# A helical minibinder against a bacterial AAA+ ATPase domain-containing protein

Target sequence: MATRLAKERAMPSIDQIARQYRSLCLTAIAEHLPTLLGQAETHESSYLQFAESLVEHEQRQRNAKRIEQNRKRAGFPLLKSLEEFDYRFQTTISKREVNSLLDFGFIDNRDNVVFIGPPGVGKTHLAIGIGLKAIDAGYKVSFNTALGLMEVLELAELKGELKKKINQLLKFDVLIIDELGYLPMNKQGMHNLFQLINALYEYRSVILTTNKEFTNWGEFFIDDNVAVPIVDRIIHHSHIFMLGGESYRLKSKLNQAS

Starting binder: SRRRRRARALRLFILILLINLFSLLTEAKAAVKKDGGDELAKEIIEIIEEGLKEFEEELKKLSDDEDEEVLEEAAEVLMKTLEKVEKKKKKKKR

Structure prediction before any mutation:
């Protein structure tokens, strides 16, 4: 044993060194070692530059794996990038407005984002696209339909595990709650939702999508002069985006057919 | 502050409850338009409209955007309204 190990150190092979990196859990270096050596020789890298290249390679690979894991955990129903969003069909929200969200200041400030508009205008696409960009930037995102989230909370409450489930959701930096509308829930369900919202208010952001426009809410109140100030008081400190126009899904389908 | 943060949570919760109620009200009004004899839909409309009136009265008491007691009472009005609607729907199905 001792003689064999001393011999290997005196005359190491690339394979032996790669195995040693693997034993230290530096698998990205181990897998790419011949390439990293070849690049160092080609560029005549200093020893310090080569050492830096090893660390940078391992860090990039670990970051890529973390991003991939976070994408899987997000639970997106479809992977729709912002690059696929066609702003020419959607005239009520600009690329500049969406890009202003991509500095992720709203996540750092624990602000909420609300996308409102009729079905098929791209609300879910924007929420998913922003969520994917947030994951690339190092944030943890969870995608939930409004109905699915309520079902998960109800099941957790029935098992006596509501607080545990809420704490699991708090590990995400952003919760997407998609397709908010009518949610048939009893008194306990409403309290479960409030417990979640109350836990989120300091630490996490919510991206909410709904097809119920605030501008039409005046028709449900007796006095429009009361309704507008009330809605404004409720939505204060949210980033609210109204999407309108023709159905984005229909236009996208027609373009694909041509 | 903690009071400001709880008021933010209550406002988001109220927003979600209002979206739920407006979805119900829109659906019920459409049902009455399609079938003027739909008594369940008419009762749901009455419950929601009365609840929204009470909610408006509670929010008129809001002098400070961070008054969590007023926001809590307003949220309770909406929750009771939704509960009345759900109870009415259950009786019809039985």
């Amino acid at each position: 044993m001792a003689t064999r190990l001393a011999k290997e150190r005196a005359m190491p092979s690339i394979d032996q060194i790669a195995r040693q990196y693997r034993s230290l859990c530096l698998t990205a270096i181990a897998e790419h070692l011949p390439t990293l050596l070849g690049q160092a020789e080609t560029h005549e890298s200093s020893y310090l530059q080569f050492a830096e290249s090893l660390v940078e390679h391992e860090q990039r690979q670990r970051n890529a794996k973390r991003i991939e894991q976070n994408r899987k955990r997000a639970g997106f129903p479809l992977l729709k990038s912002l690059e696929e969003f066609d702003y020419r069909f959607q005239t009520t929200i600009s690329k500049r407005e969406v890009n202003s969200l991509l500095d992720f200041g709203f996540i750092d400030n624990r602000d909420n984002v609300v996308f409102i508009g009729p079905p098929g205008v791209g609300k879910t696409h924007l929420a998913i696209g922003i969520g994917l960009k947030a994951i690339d930037a190092g944030y943890k995102v969870s995608f939930n339909t409004a109905l699915g989230l309520m079902e998960v909370l109800e099941l957790a409450e029935l098992k006596g595990e509501l607080k545990k489930k809420i704490n699991q959701l708090l590990k995400f930096d952003v919760l997407i709650i998609d397709e908010l509308g009518y949610l048939p829930m009893n008194k306990q369900g409403m309290h479960n939702l409030f417990q979640l919202i109350n836990a989120l208010y300091e630490y996490r952001s919510v991206i909410l999508t709904t097809n119920k426009e605030f501008t039409n809410w005046g028709e449900f109140f007796i006095d429009d002069n009361v309704a507008v100030p009330i809605v404004d008081r409720i939505i204060h400190h949210s980033h609210i985006f109204m999407l309108g126009g023709e159905s984005y899904r229909l236009k996208s389908k027609l373009n694909q057919a041509s | 502050s903690r009071r400001r943060r709880r008021a933010r949570a209550l406002r988001l919760f109220i927003l979600i409850l209002l979206i739920n109620l407006f979805s119900l009200l829109t659906e019920a009004k459409a049902a009455v338009k399609k079938d003027g004899g739909d008594e369940l839909a008419k009762e749901i409309i009455e419950i929601i409209e009365e609840g929204l009136k009470e909610f408006e009265e509670e929010l008129k008491k809001l002098s400070d955007d961070e008054d969590e007691e007023v926001l809590e009472e307003a949220a309770e009005v909406l929750m009771k309204t939704l509960e009345k609607v759900e109870k009415k729907k259950k009786k019809k199905k039985r």

All structures and binding effects described here were computed, and only experiments could confirm them.

## The first helix and its hydrophobic surroundings

The first mutant changed the binder's F to W at position 13, L to F at 15, E to V at 86 and K to W at 89. It was a poorer predicted binder. W13 kept its hydrophobic partners, but F15 left the target's F214, W217 and I235 for V114, I116 and L208, suggesting that the ring did not fit where leucine had. V86 also gave up a hydrogen bond to target Y182.

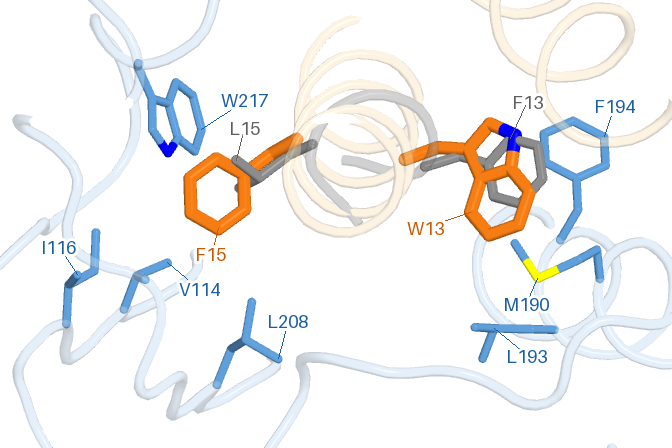
L to F at 15 and F to W at 13 near target V114, L208, F194 and W217, with old side chains gray, new ones orange and target residues blue. The close-ups each come from a single predicted structure, whose polar contacts are dashed; the text goes by what most predictions agree on, which may be fewer bonds.

With R to K at position 6, L to F at 17, L to D at 24 and E to D at 86, the modelled interaction got much weaker. The shorter K6 and D86 lost hydrogen bonds to target N198 and Y182, respectively. D24 traded packing against Y182 for a salt bridge to target K212, apparently too little compensation.

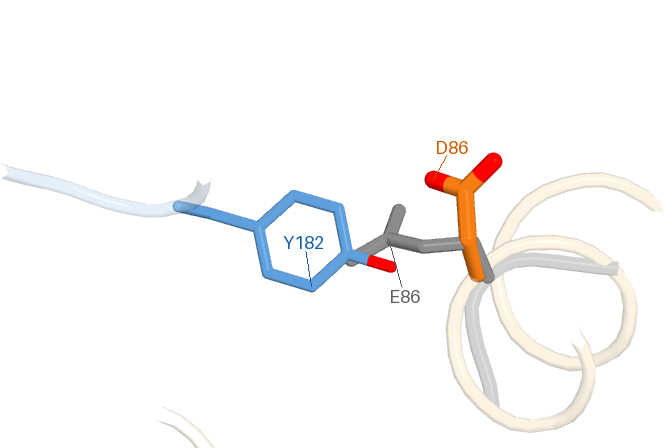
E to D at 86 beside target Y182, with the old binder laid onto the new pose.

Changing L to V at position 18, I to L at 19, K to N at 29 and M to I at 79 was predicted to diminish binding. V18 no longer reached target W217, and L19 exchanged target L180, T210 and K212 for F214. Side-chain shape seemed to matter here, beyond hydrophobicity alone.

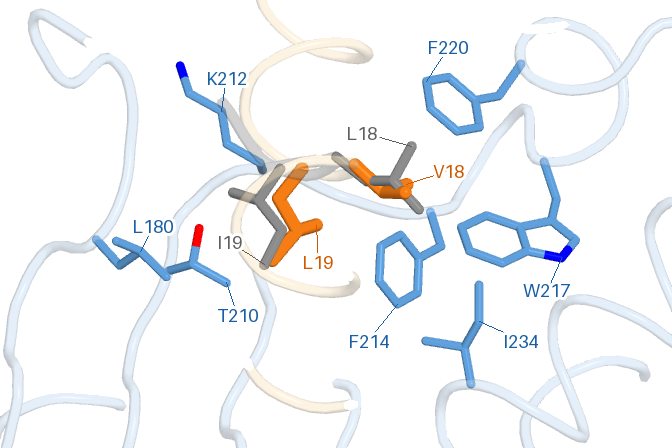
I to L at 19 and L to V at 18 among target L180, T210, F214 and W217.

R to E at position 5, L to W at 12, K to I at 29 and L to W at 52 together were predicted to be deleterious. E5 replaced a salt bridge to target E202 with a probably repulsive pairing of acids. Both tryptophans found extra packing, but the binder's L15 lost target W217, and its F55 and E56 lost target F221.

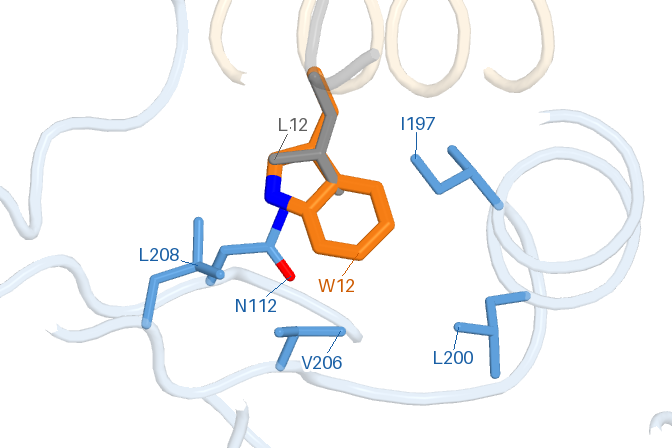
L to W at 12 near target N112, I197 and V206.

A mutant with L to I at position 18, I to H at 19, L to I at 24 and M to D at 79 was a far poorer predicted binder. H19 hydrogen-bonded to the backbone of target G181 but abandoned L180, while D79 swapped packing on target M190 for a salt bridge to K187. The polar gains may not have repaid the lost hydrophobic contact.

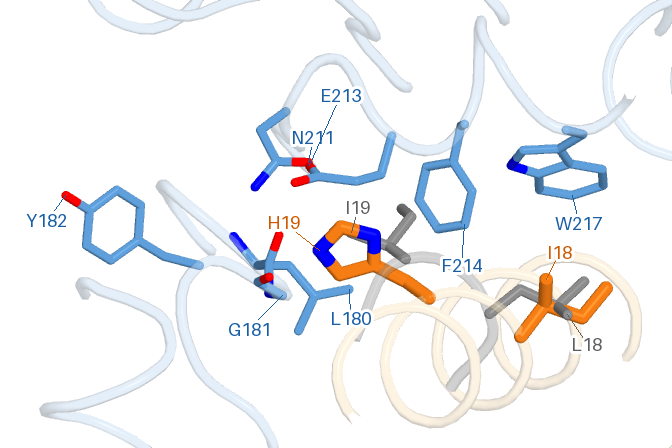
I to H at 19 and L to I at 18 near target L180, G181, F214 and W217.

## Around the target's 180s loop

The combination of R to Y at position 11, E to D at 83, E to Y at 86 and K to Y at 89 was predicted to boost binding, and became the parent sequence. R11 had packed against target I234; Y11 spread its ring across R233, I234 and H237. D83 added a hydrogen bond to the backbone of target K187, and Y86 left Y182 and P184 to lie against M185 and N186. Y89 made no lasting contact. Any of the other three changes could have supplied the gain.

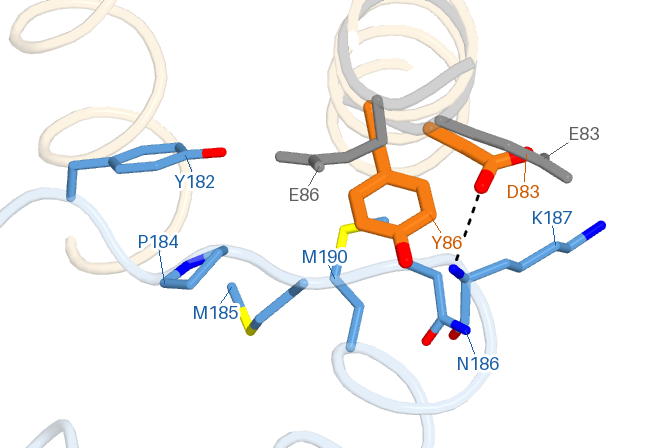
E to Y at 86 and E to D at 83 beside target M185, N186 and K187.

The modelled interaction got weaker with A to R at position 9, F to H at 13, N to F at 20 and Y to D at 86. The binder shifted on the target. N20 had hydrogen-bonded to the backbone of target G181 and L183, which phenylalanine's side chain cannot do, and F20 settled against L180, L193 and I197. H13 retained only target F194, and D86 scarcely engaged the loop.

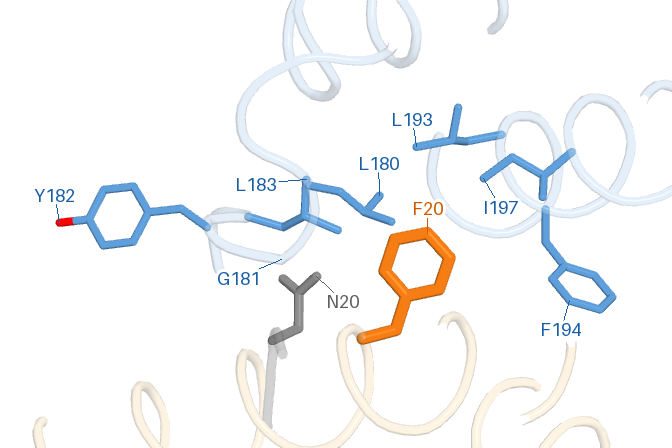
N to F at 20 among target G181, L183, L193 and I197.

Changing Y to F at position 11, F to V at 22, S to F at 23 and L to T at 24 was predicted to be neutral, so the parent sequence stayed. F11 still lay against target R233 and H237. V22 lost target W217 and F221, while F23 kept serine's partners, Y182 and K212, and added G181. Losses and gains may have cancelled.

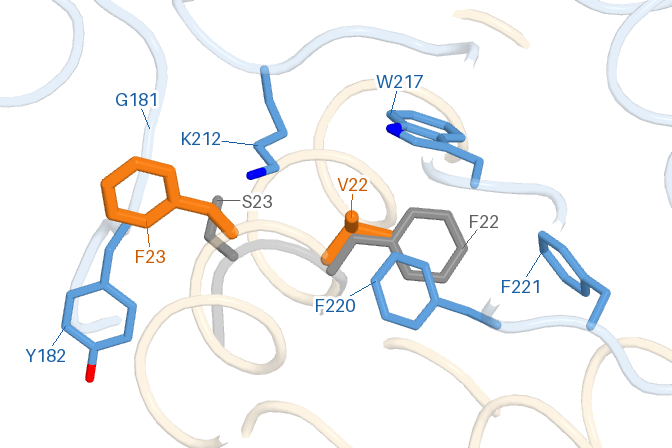
F to V at 22 and S to F at 23 near target Y182, K212, W217 and F221.

## Along the first helix and its flanks

R to Y at positions 5 and 6, L to Q at 12 and L to Y at 15 were predicted to be strongly deleterious. The binder moved: Y5 and Y6 left target Y201 for E213 and F220, and Y15 left F214, W217 and I234 for L183, M190 and L193. Putting polar groups in place of two interface leucines plausibly unsettled the original fit.

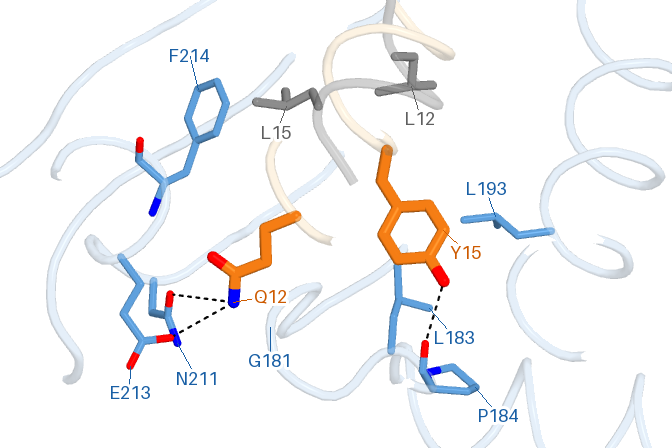
L to Y at 15 and L to Q at 12 near target G181, L183, L193 and E213.

The mutant carrying R to Y at position 6, L to N at 10, N to E at 20 and F to M at 55 was a poorer predicted binder. E20 preserved the hydrogen bonds to the target backbone, but N10 lost target F194 and M55 lost I230, so reduced hydrophobic packing was a likely cost. Y6 replaced the bond to target N198 with one from its own backbone to Y201.

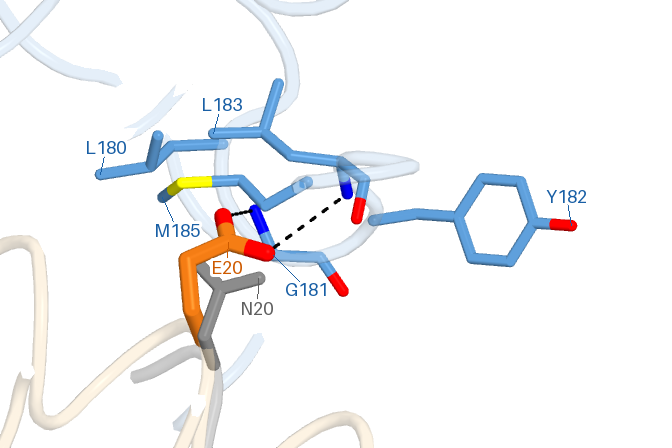
N to E at 20 beside target G181, L183 and M185.

Changing R to Q at position 5, F to M at 13, I to M at 16 and T to V at 26 was predicted to diminish binding. Q5 and M16 kept their partners, but M13 slid from target L193 toward N198, and the binder's L10 and I19 lost target F194 and L180. Flexible methionines may have held the helix less firmly.

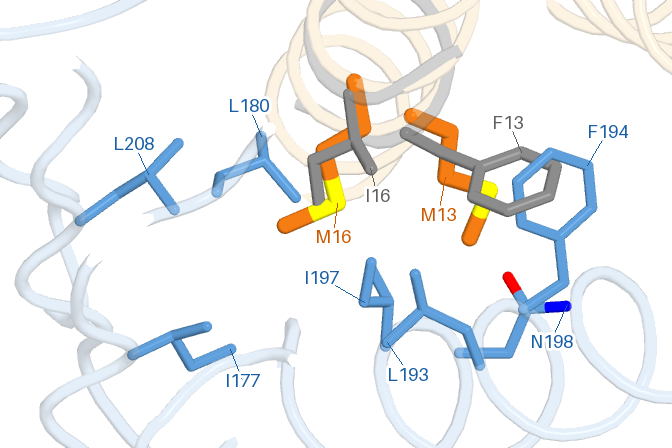
F to M at 13 and I to M at 16 among target L180, L193, F194 and N198.

With R to Q at position 2, R to L at 8, K to R at 29 and Y to F at 86, the modelled interaction became much weaker. F86 packed much as tyrosine had. More probably, the cost came from losing the salt bridges from R2 to target E202 and from R8 to target D111, along with I19's packing on target L180 and T210.

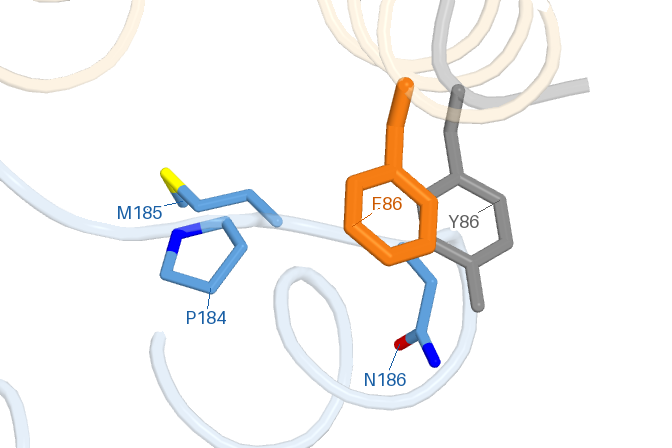
Y to F at 86 against target P184, M185 and N186.

F to M at position 13, L to V at 15, F to Y at 55 and E to F at 66 gave a far poorer predicted binder. M13 again lost target L193, the shorter V15 no longer reached F214 or W217, and Y55 lost F221. F66's new contact with target H237 seemed unable to offset this thinner core.

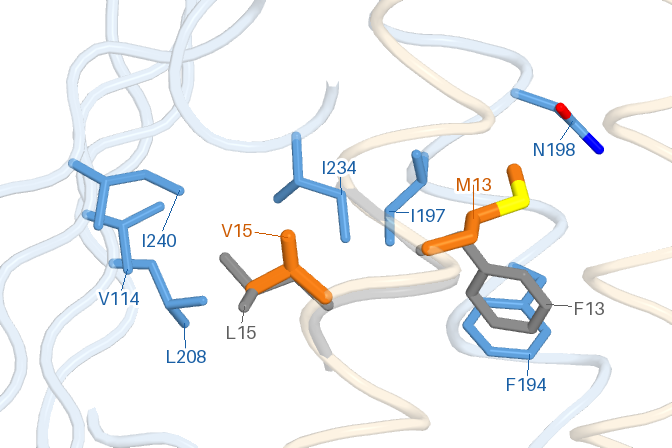
F to M at 13 and L to V at 15 near target F194, I197 and I234.

R to Y at position 6, S to F at 23, K to D at 80 and K to A at 93 were predicted to be beneficial and were carried forward. Y6 gave up arginine's hydrogen bond but packed across target F194, N198 and Y201. F23 stayed against target Y182 and K212, and A93 remained out of contact. D80 replaced an unengaged lysine and formed a salt bridge to target K187. That charge reversal was a plausible contributor, since Y6 and F23 had both appeared in mutants that brought no gain, but no change was tested alone.

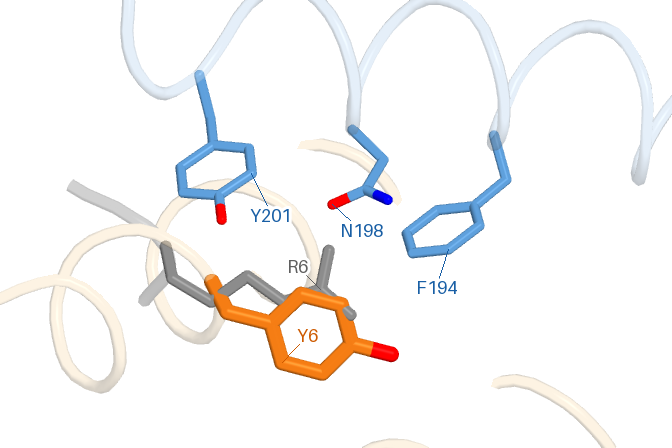
R to Y at 6 against target F194, N198 and Y201.

## The whole interface

This mutant, which also retained Y11, D83, Y86 and Y89, was the best overall. It was a far better predicted binder than the starting design, with a confidently modelled interface.

Final binder: SRRRRYARALYLFILILLINLFFLLTEAKAAVKKDGGDELAKEIIEIIEEGLKEFEEELKKLSDDEDEEVLEEAAEVLMDTLDKVYKKYKKKAR

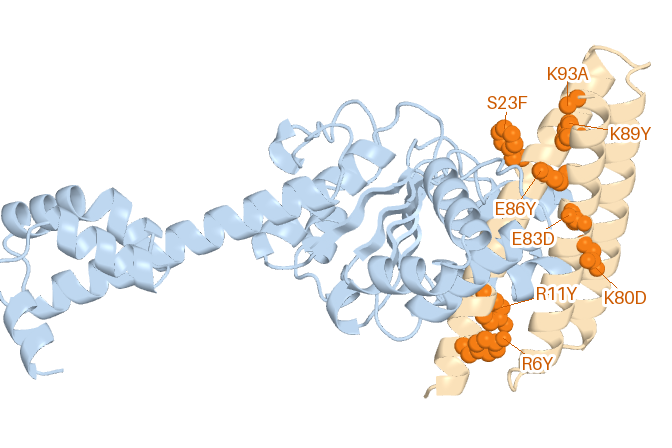
The final complex, with the target pale blue, the binder pale orange and side chains that differ from the start as orange spheres.

The predictions favored a hydrophobic first helix with well-fitting side chains: binder L10 and F13 on the target's M190 to I197 surface, L12 on I197, L15 on W217 and I234, and I16 and I19 on L180. Binder N20 supplied hydrogen bonding to the target's loop backbone, and F55 packed on target F221. Around this core, the favored designs carried aromatic rings at binder positions 6, 11 and 86. They also matched charges, with binder R2 and R8 facing target E202 and D111, and binder E76, D80 and D83 around target K187.

Because changes always came in groups, the warnings are inferences too. The predictions disfavored mutants that resized or added polarity to binder positions 12, 13 and 15, replaced I19, put an acid at position 5 beside target E202, or removed the arginines at 2 and 8.